Design review of a minibinder against a Hymenobacter STAS/SEC14 domain-containing protein

The binder covered a helical surface of the target, a STAS/SEC14 domain-containing protein from Hymenobacter, where aromatic and other nonpolar side chains lay beside charged ones. All structures and changes in binding described here were computed, not measured.

Target sequence: MMPLLYFENAMGRVLEHPNGYALIRYHAGKRTLADVQDLLTNLGRLLQKRGWFKLLSDQRLLSPLSEEEQALILDYWQARQFMFGATVGAVLLANNHNTRLSFARVREQAHGSLRYHQFDSELAADVWLRQLER

Starting binder, 85 residues: MEKEILKQLGFKSPEEVQEIIKKLGASPKDSKKLKEYFVENKGLSPAQALVLLVLVNPEVLEYLSEEEIDEVQNLMVKLMRKARQ

Predicted starting complex, target first:
């Protein structure tokens, strides 16, 4: 079974994965802060629609996050944790070193609001996500 | 963080808001009536009123539409960023 496209913009795609989690595939290249906000809004809609708490975040093509993007992402996940409780994620690490550094800053500031485990293969991430229970 | 967001909405504490709700005899399922009360009597926007209600009782989320949940989430993100500055 193939993932189903839910939303797409310049920042990336949000997909429904048949194994019961949201999948984000980030695009390479330029985007606006509004693109980031819209992608996260639609991710939240999907998680709510399906009653899901799991996410696979494919950051392999993601370009470095600006300070404004880092703050938005941090604020998004803190708001979601407050409203709906924890979301658990598997991350496919960015190929770009500076992207990895900028995302690490978000994780450091999150103080547990972003609960991610890192993987170097999508298959390993999928297996791990499928085993999780609330 | 909750106190800072409540301050932005014009309230000192969750207890202040809970006392108002109690005096109205309302519960989370009365979210539409509560929203209208805070909009009309406390000068909040509809989205601000919903954020306020969710802050003091997350059970309210169970009675909101998908569109209302989006509005709460989007405004909550903005308020958290402002509180951090």
């Amino acid at each position: 079974m193939m993932p189903l496209l839910y939303f797409e913009n310049a920042m990336g795609r949000v997909l429904e994965h048949p194994n019961g989690y949201a999948l984000i595939r980030y695009h390479a290249g330029k985007r606006t802060l509004a693109d980031v906000q819209d992608l996260l809004t639609n991710l939240g809609r999907l998680l709510q629609k399906r009653g899901w708490f799991k996410l696979l975040s494919d950051q392999r093509l993601l370009s470095p996050l600006s300070e404004e993007e880092q703050a938005l992402i941090l604020d998004y996940w803190q708001a979601r944790q407050f409203m709906f409780g924890a979301t658990v994620g598997a991350v496919l690490l960015a190929n770009n070193h500076n992207t990895r550094l900028s995302f690490a800053r978000v994780r450091e500031q999150a103080h547990g609001s972003l609960r991610y485990h890192q993987f170097d293969s999508e298959l390993a991430a999928d297996v791990w996500l499928r085993q999780l229970e609330r | 963080m909750e106190k800072e967001i409540l301050k932005q909405l014009g309230f000192k504490s969750p207890e202040e808001v809970q006392e108002i709700i109690k005096k109205l005899g309302a519960s989370p399922k009365d979210s539409k009536k509560l929203k209208e009360y805070f909009v009309e009597n406390k000068g909040l926007s509809p989205a601000q009123a919903l954020v306020l209600l969710v802050l003091v009782n997350p059970e309210v989320l169970e009675y909101l539409s998908e569109e209302e949940i989006d509005e709460v989430q989007n405004l909550m993100v903005k308020l958290m960023r402002k509180a951090r500055q």

The binder's sixth helix made most of the starting contacts, lying across target A79, F82, M83 and F84 and forming salt bridges with target R45 and D75.

1. E2S+I69L changed binder E2, which rested on target F82, and I69, which touched target Q48 and F84. The pair seemed unfavorable to predicted binding compared with the starting design. The complex could not be modelled reliably, so the cause remained unclear.

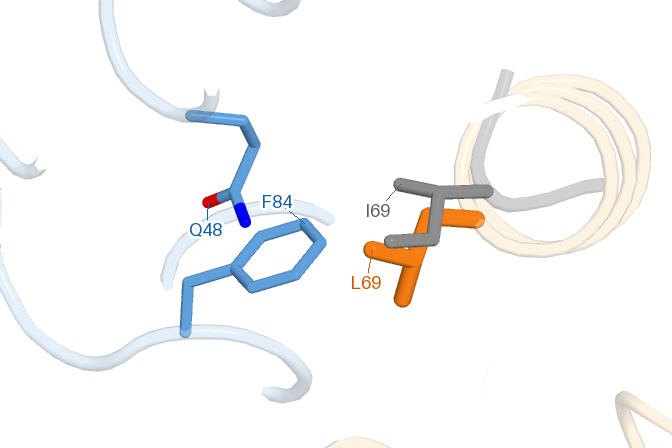
Binder I69L beside target Q48 and F84, with the old side chain gray, the new one orange and target residues blue. The close-ups each come from a single predicted structure, whose polar contacts are dashed; the discussion ignores those that don't recur across predictions.

2. L61Q+E66K replaced binder L61, which lay against target M83 and F84, and E66, which grazed target K49. The prediction was that the binder bound worse. No dependable arrangement emerged, but glutamine may have suited the nonpolar patch poorly, or the new lysine may have repelled target K49.

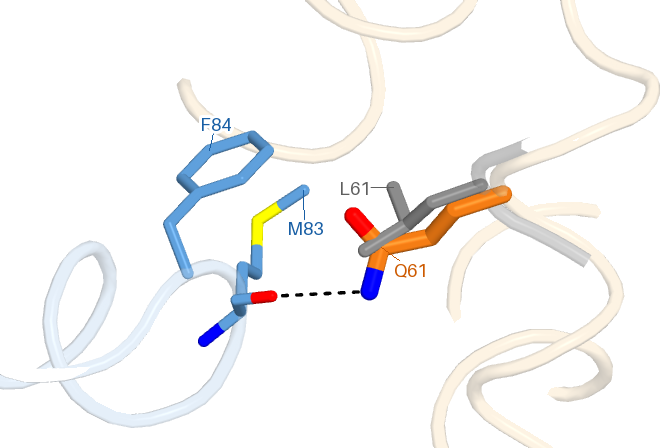
Binder L61Q with target M83 and F84.

3. I69N+V77F altered binder I69, next to target Q48 and F84, and V77, next to target D75 and Y76. With both in place, the binder was predicted to fall far short of the starting design. Its placement was uncertain; lost nonpolar contact at 69 and crowding at 77 were both plausible causes.

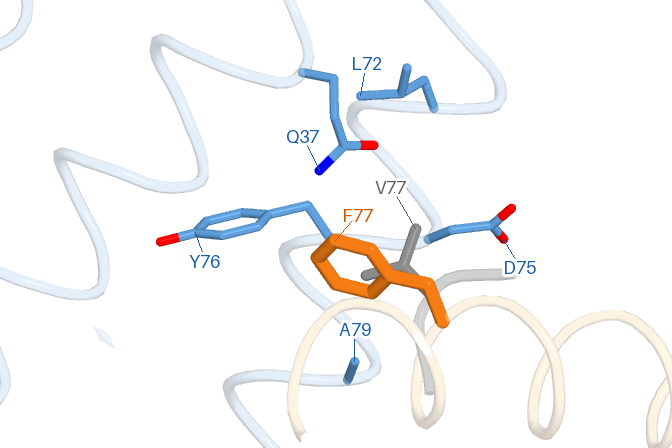
Binder V77F with target Q37, L72, D75, Y76 and A79.

4. L61F+I69V enlarged one and shortened the other of the two binder residues touching target F84. The combination appeared strongly unfavorable to computed binding, and gave no trustworthy complex. Both replacements were nonpolar, which suggested that shape mattered here as well as greasiness.

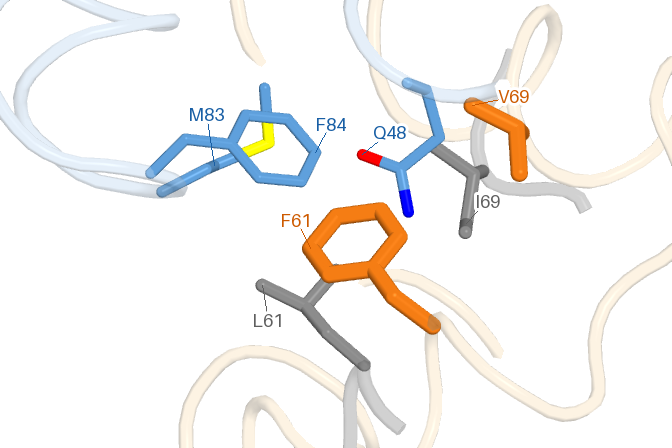
Binder L61F+I69V with target Q48, M83 and F84.

5. I69N+D70G changed binder I69, against target Q48 and F84, and D70, the salt-bridge partner of target R45. These changes made the binder bind far worse in the model. New contacts could not be assigned, though glycine removed a charge and may have loosened the helix, while asparagine offered less nonpolar surface.

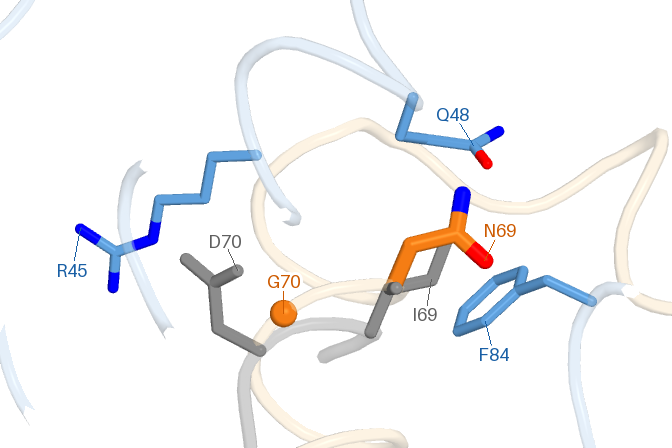
Binder I69N+D70G with target R45, Q48 and F84.

6. D70L+R81V replaced binder D70, paired with target R45, and R81, which brushed target E68, A71, L72 and D75. With this pair, the binder was predicted to underperform the starting design, which remained the best design so far. The binding geometry was unresolved, but losing two charges that complemented the target was a possible reason.

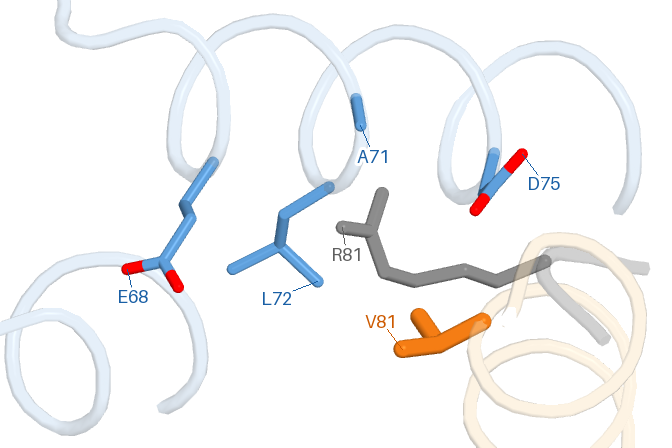
Binder R81V with target E68, A71, L72 and D75.

7. Y37F+M80F changed binder Y37, in the third helix with no lasting target contact, and M80, which lay on target Q78 and A79. The pair seemed favorable to predicted binding and was carried forward. Binder F80 touched the same two residues, F37 stayed off the interface, and M76 gained contact with target M83. A rigid ring may have covered the small alanine better than methionine had, although neither change was tested alone.

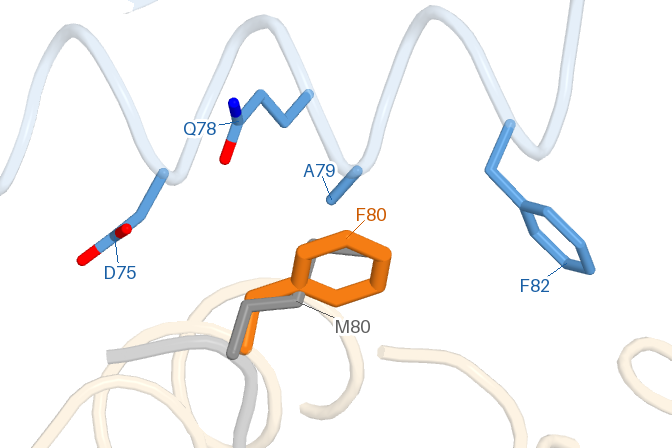
Binder M80F with target D75, Q78, A79 and F82.

8. K12E+D70E+Q73F changed binder K12, a loop residue without steady target contact, D70, paired with target R45, and Q73, which hydrogen-bonded to target R80 and touched M83. The computed verdict was much better binding, and all three joined the best design so far. Binder F73 spread across target Y76, A79, R80, M83 and F84. Binder E70 kept the salt bridge, V77 reached target A79, and E12 stayed uninvolved. Filling a largely nonpolar site with a ring probably outweighed the lost hydrogen bond, but the trial did not separate the three contributions.

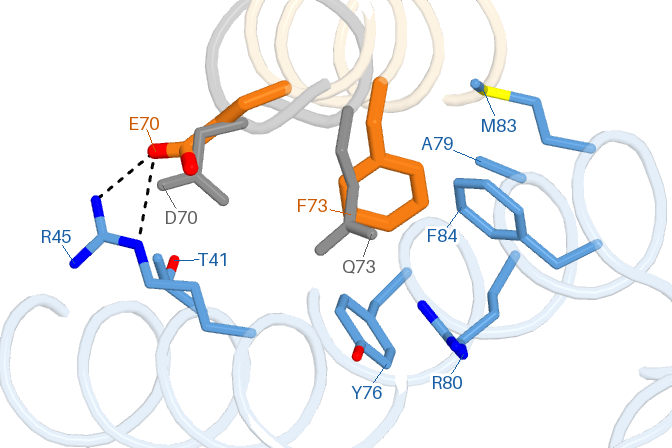
Binder Q73F+D70E with target T41, R45, Y76, A79, R80, M83 and F84.

9. I69Y+F80W+R84M replaced binder I69, on target F84; F80, by now on target Q78, A79 and F82; and R84, paired with target D75. So changed, the binder was predicted to trail the best design so far by a wide margin. No reliable complex was obtained. The larger rings may have crowded the interface, and methionine could not keep the salt bridge.

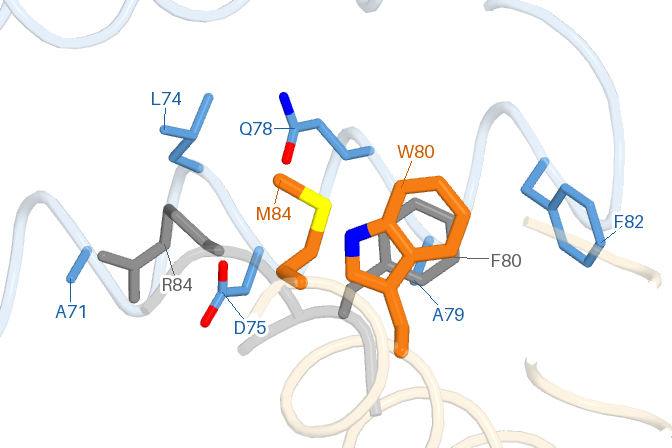
Binder F80W+R84M with target A71, L74, D75, Q78, A79 and F82.

10. E59G+N74D changed binder residues in the fifth and sixth helices. Neither touched the target consistently, although N74 had hydrogen-bonded to target T41 in the starting design. Placed in the best design so far, the pair appeared unfavorable to modelled binding. The new residues made no steady contacts, and binder V77 lost target A79. Glycine's flexibility or the added charge at 74 may have shifted the helices.

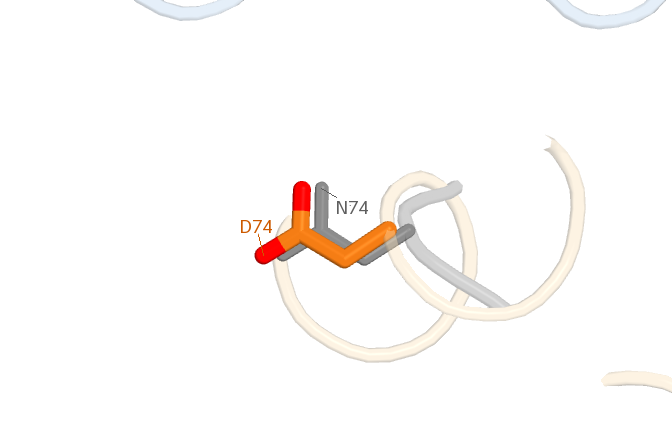
Binder N74D, with no target residue near enough to draw.

11. E36K+E71I replaced two binder glutamates, in the third and sixth helices, that had no regular target partner. The changes were predicted to make the binder bind far worse. Neither new residue engaged the target, but binder R81 lost the packing and salt bridge it had by then formed with target D75. The shift toward positive charge may have acted indirectly.

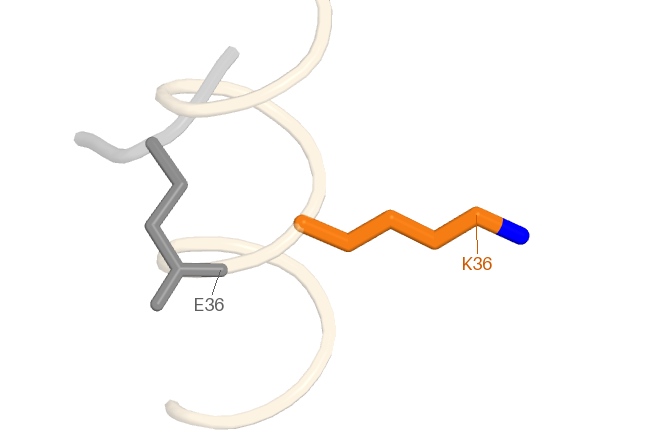
Binder E36K, with the old binder laid onto the new pose and no target residue near enough to draw.

12. V54I+N74D changed binder V54, in the fourth helix, and N74, both without persistent target contacts. With these in place, the binder was expected to underperform the best design so far. Both positions stayed off the interface. Binder E70 gained packing against target R45, while binder E2 lost target F82 and binder V77 lost target Y76. Having also appeared in trial 10, N74D was a suspect, though it was never isolated.

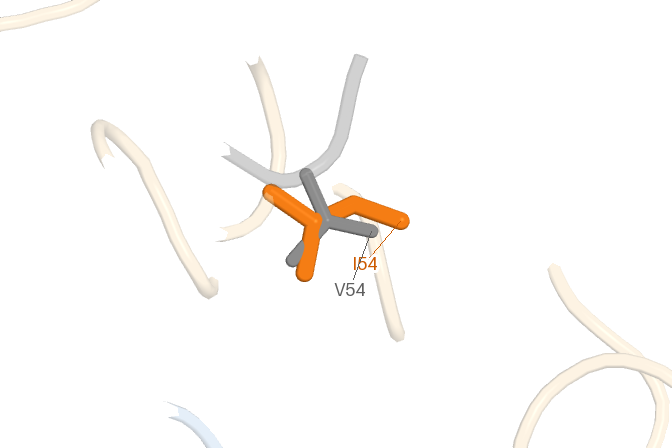
Binder V54I, with no target residue close enough to show.

13. F73M+F80L replaced binder F73, against target Y76, A79, R80, M83 and F84, and binder F80, against target Q78, A79 and F82. The pair seemed highly unfavorable to predicted binding. Binder M73 no longer reached target F84, binder L80 missed target F82, and binder V77 lost target Y76 and A79. The smaller side chains apparently lacked the reach and flat faces of the rings.

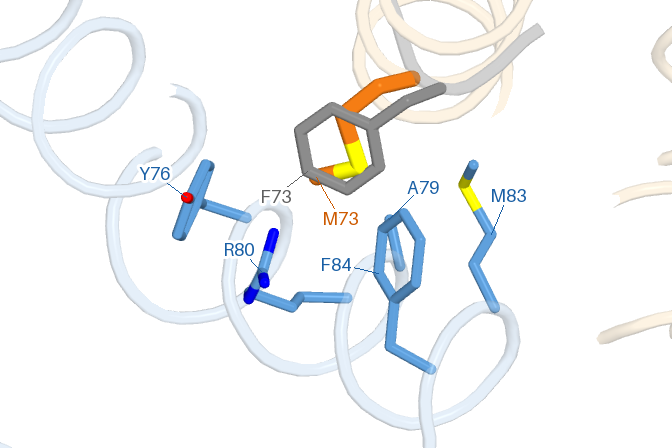
Binder F73M with target Y76, A79, R80, M83 and F84.

14. K32R+E71I changed binder K32, in the third helix, and E71, neither in steady contact with the target. In the model, this made the binder bind much worse. The replacements found no partners, while binder E2 lost target F82 and binder V77 lost target Y76. E71I was shared with trial 11 and may have been responsible, but the contacts did not explain how.

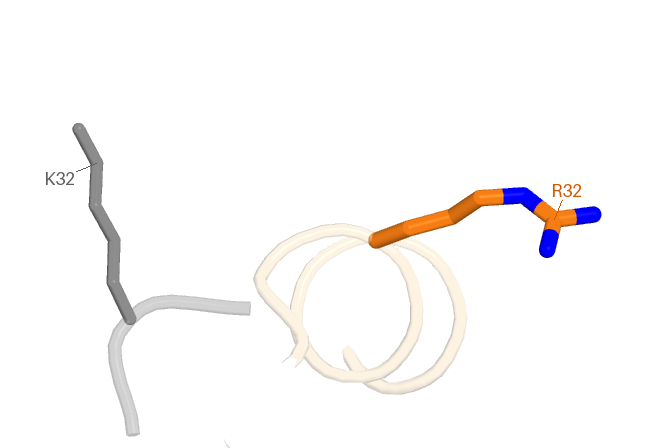
Binder K32R, with the old binder overlaid on the new pose and no target residue close enough to show.

15. I69M+M76L changed binder I69, on target F84, and M76, on target A79, F82 and M83. With both present, predicted binding fell far below that of the best design so far. Binder L76 kept the same partners, but M69 only skimmed target Q48, M83 and F84, and binder F73 lost target F84. Looser packing around that residue was a likely cause, though a poorer fit of leucine could not be excluded.

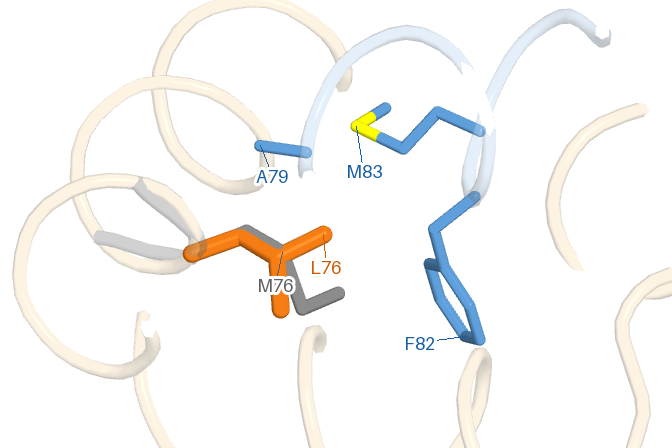
Binder M76L with target A79, F82 and M83.

16. F73Y+M76Y changed binder F73, nestled among target Y76, A79, R80, M83 and F84, and binder M76, on target A79, F82 and M83. The two tyrosines appeared very unfavorable to computed binding, and no credible bound structure resulted. Burying a hydroxyl at binder position 73 or forcing a ring into 76 may have disrupted the packing.

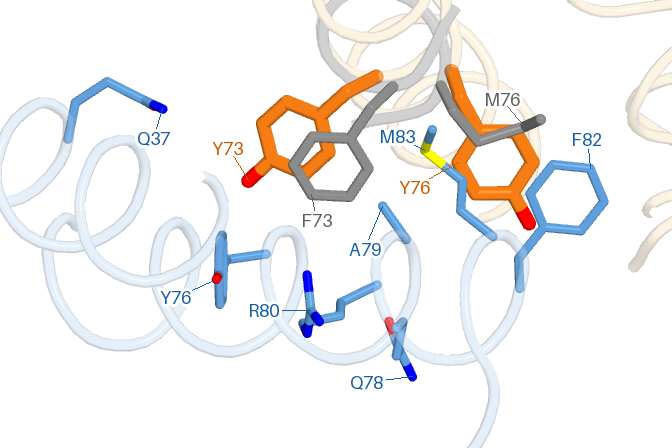
Binder F73Y+M76Y with target Q37, Y76, Q78, A79, R80, F82 and M83.

The best design overall came from trial 8 and carried K12E+Y37F+D70E+Q73F+M80F. It was predicted to bind far better than the starting design, and its interface was modelled with confidence.

Final binder: MEKEILKQLGFESPEEVQEIIKKLGASPKDSKKLKEFFVENKGLSPAQALVLLVLVNPEVLEYLSEEEIEEVFNLMVKLFRKARQ

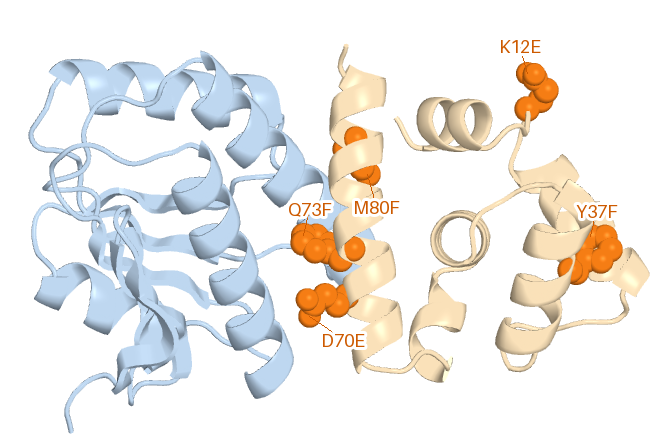
The whole final complex, with the target pale blue, the binder pale orange and side chains that differ from the start as orange spheres.

The predictions favored a nonpolar helix face over target A79, F82, M83 and F84: phenylalanine at binder positions 73 and 80, methionine at 76, isoleucine at 69 and valine at 77. Binder E2 and L55 added contact with target F82, and binder L61 and V72 with target M83. At the edges, the predictions favored complementary charges, with an acidic residue at binder 70 for target R45 and arginines at binder 81 and 84 for target D75.

Because every trial combined changes, the warnings for single positions remained inferences. The predictions argued against replacing binder L61, I69 or M76, even with other nonpolar residues, and against enlarging V77, shrinking or enlarging F73 and F80, or removing the edge charges. They also disfavored designs carrying E71I or N74D, so positions on the binding helix needed care even where they made no steady contact with the target.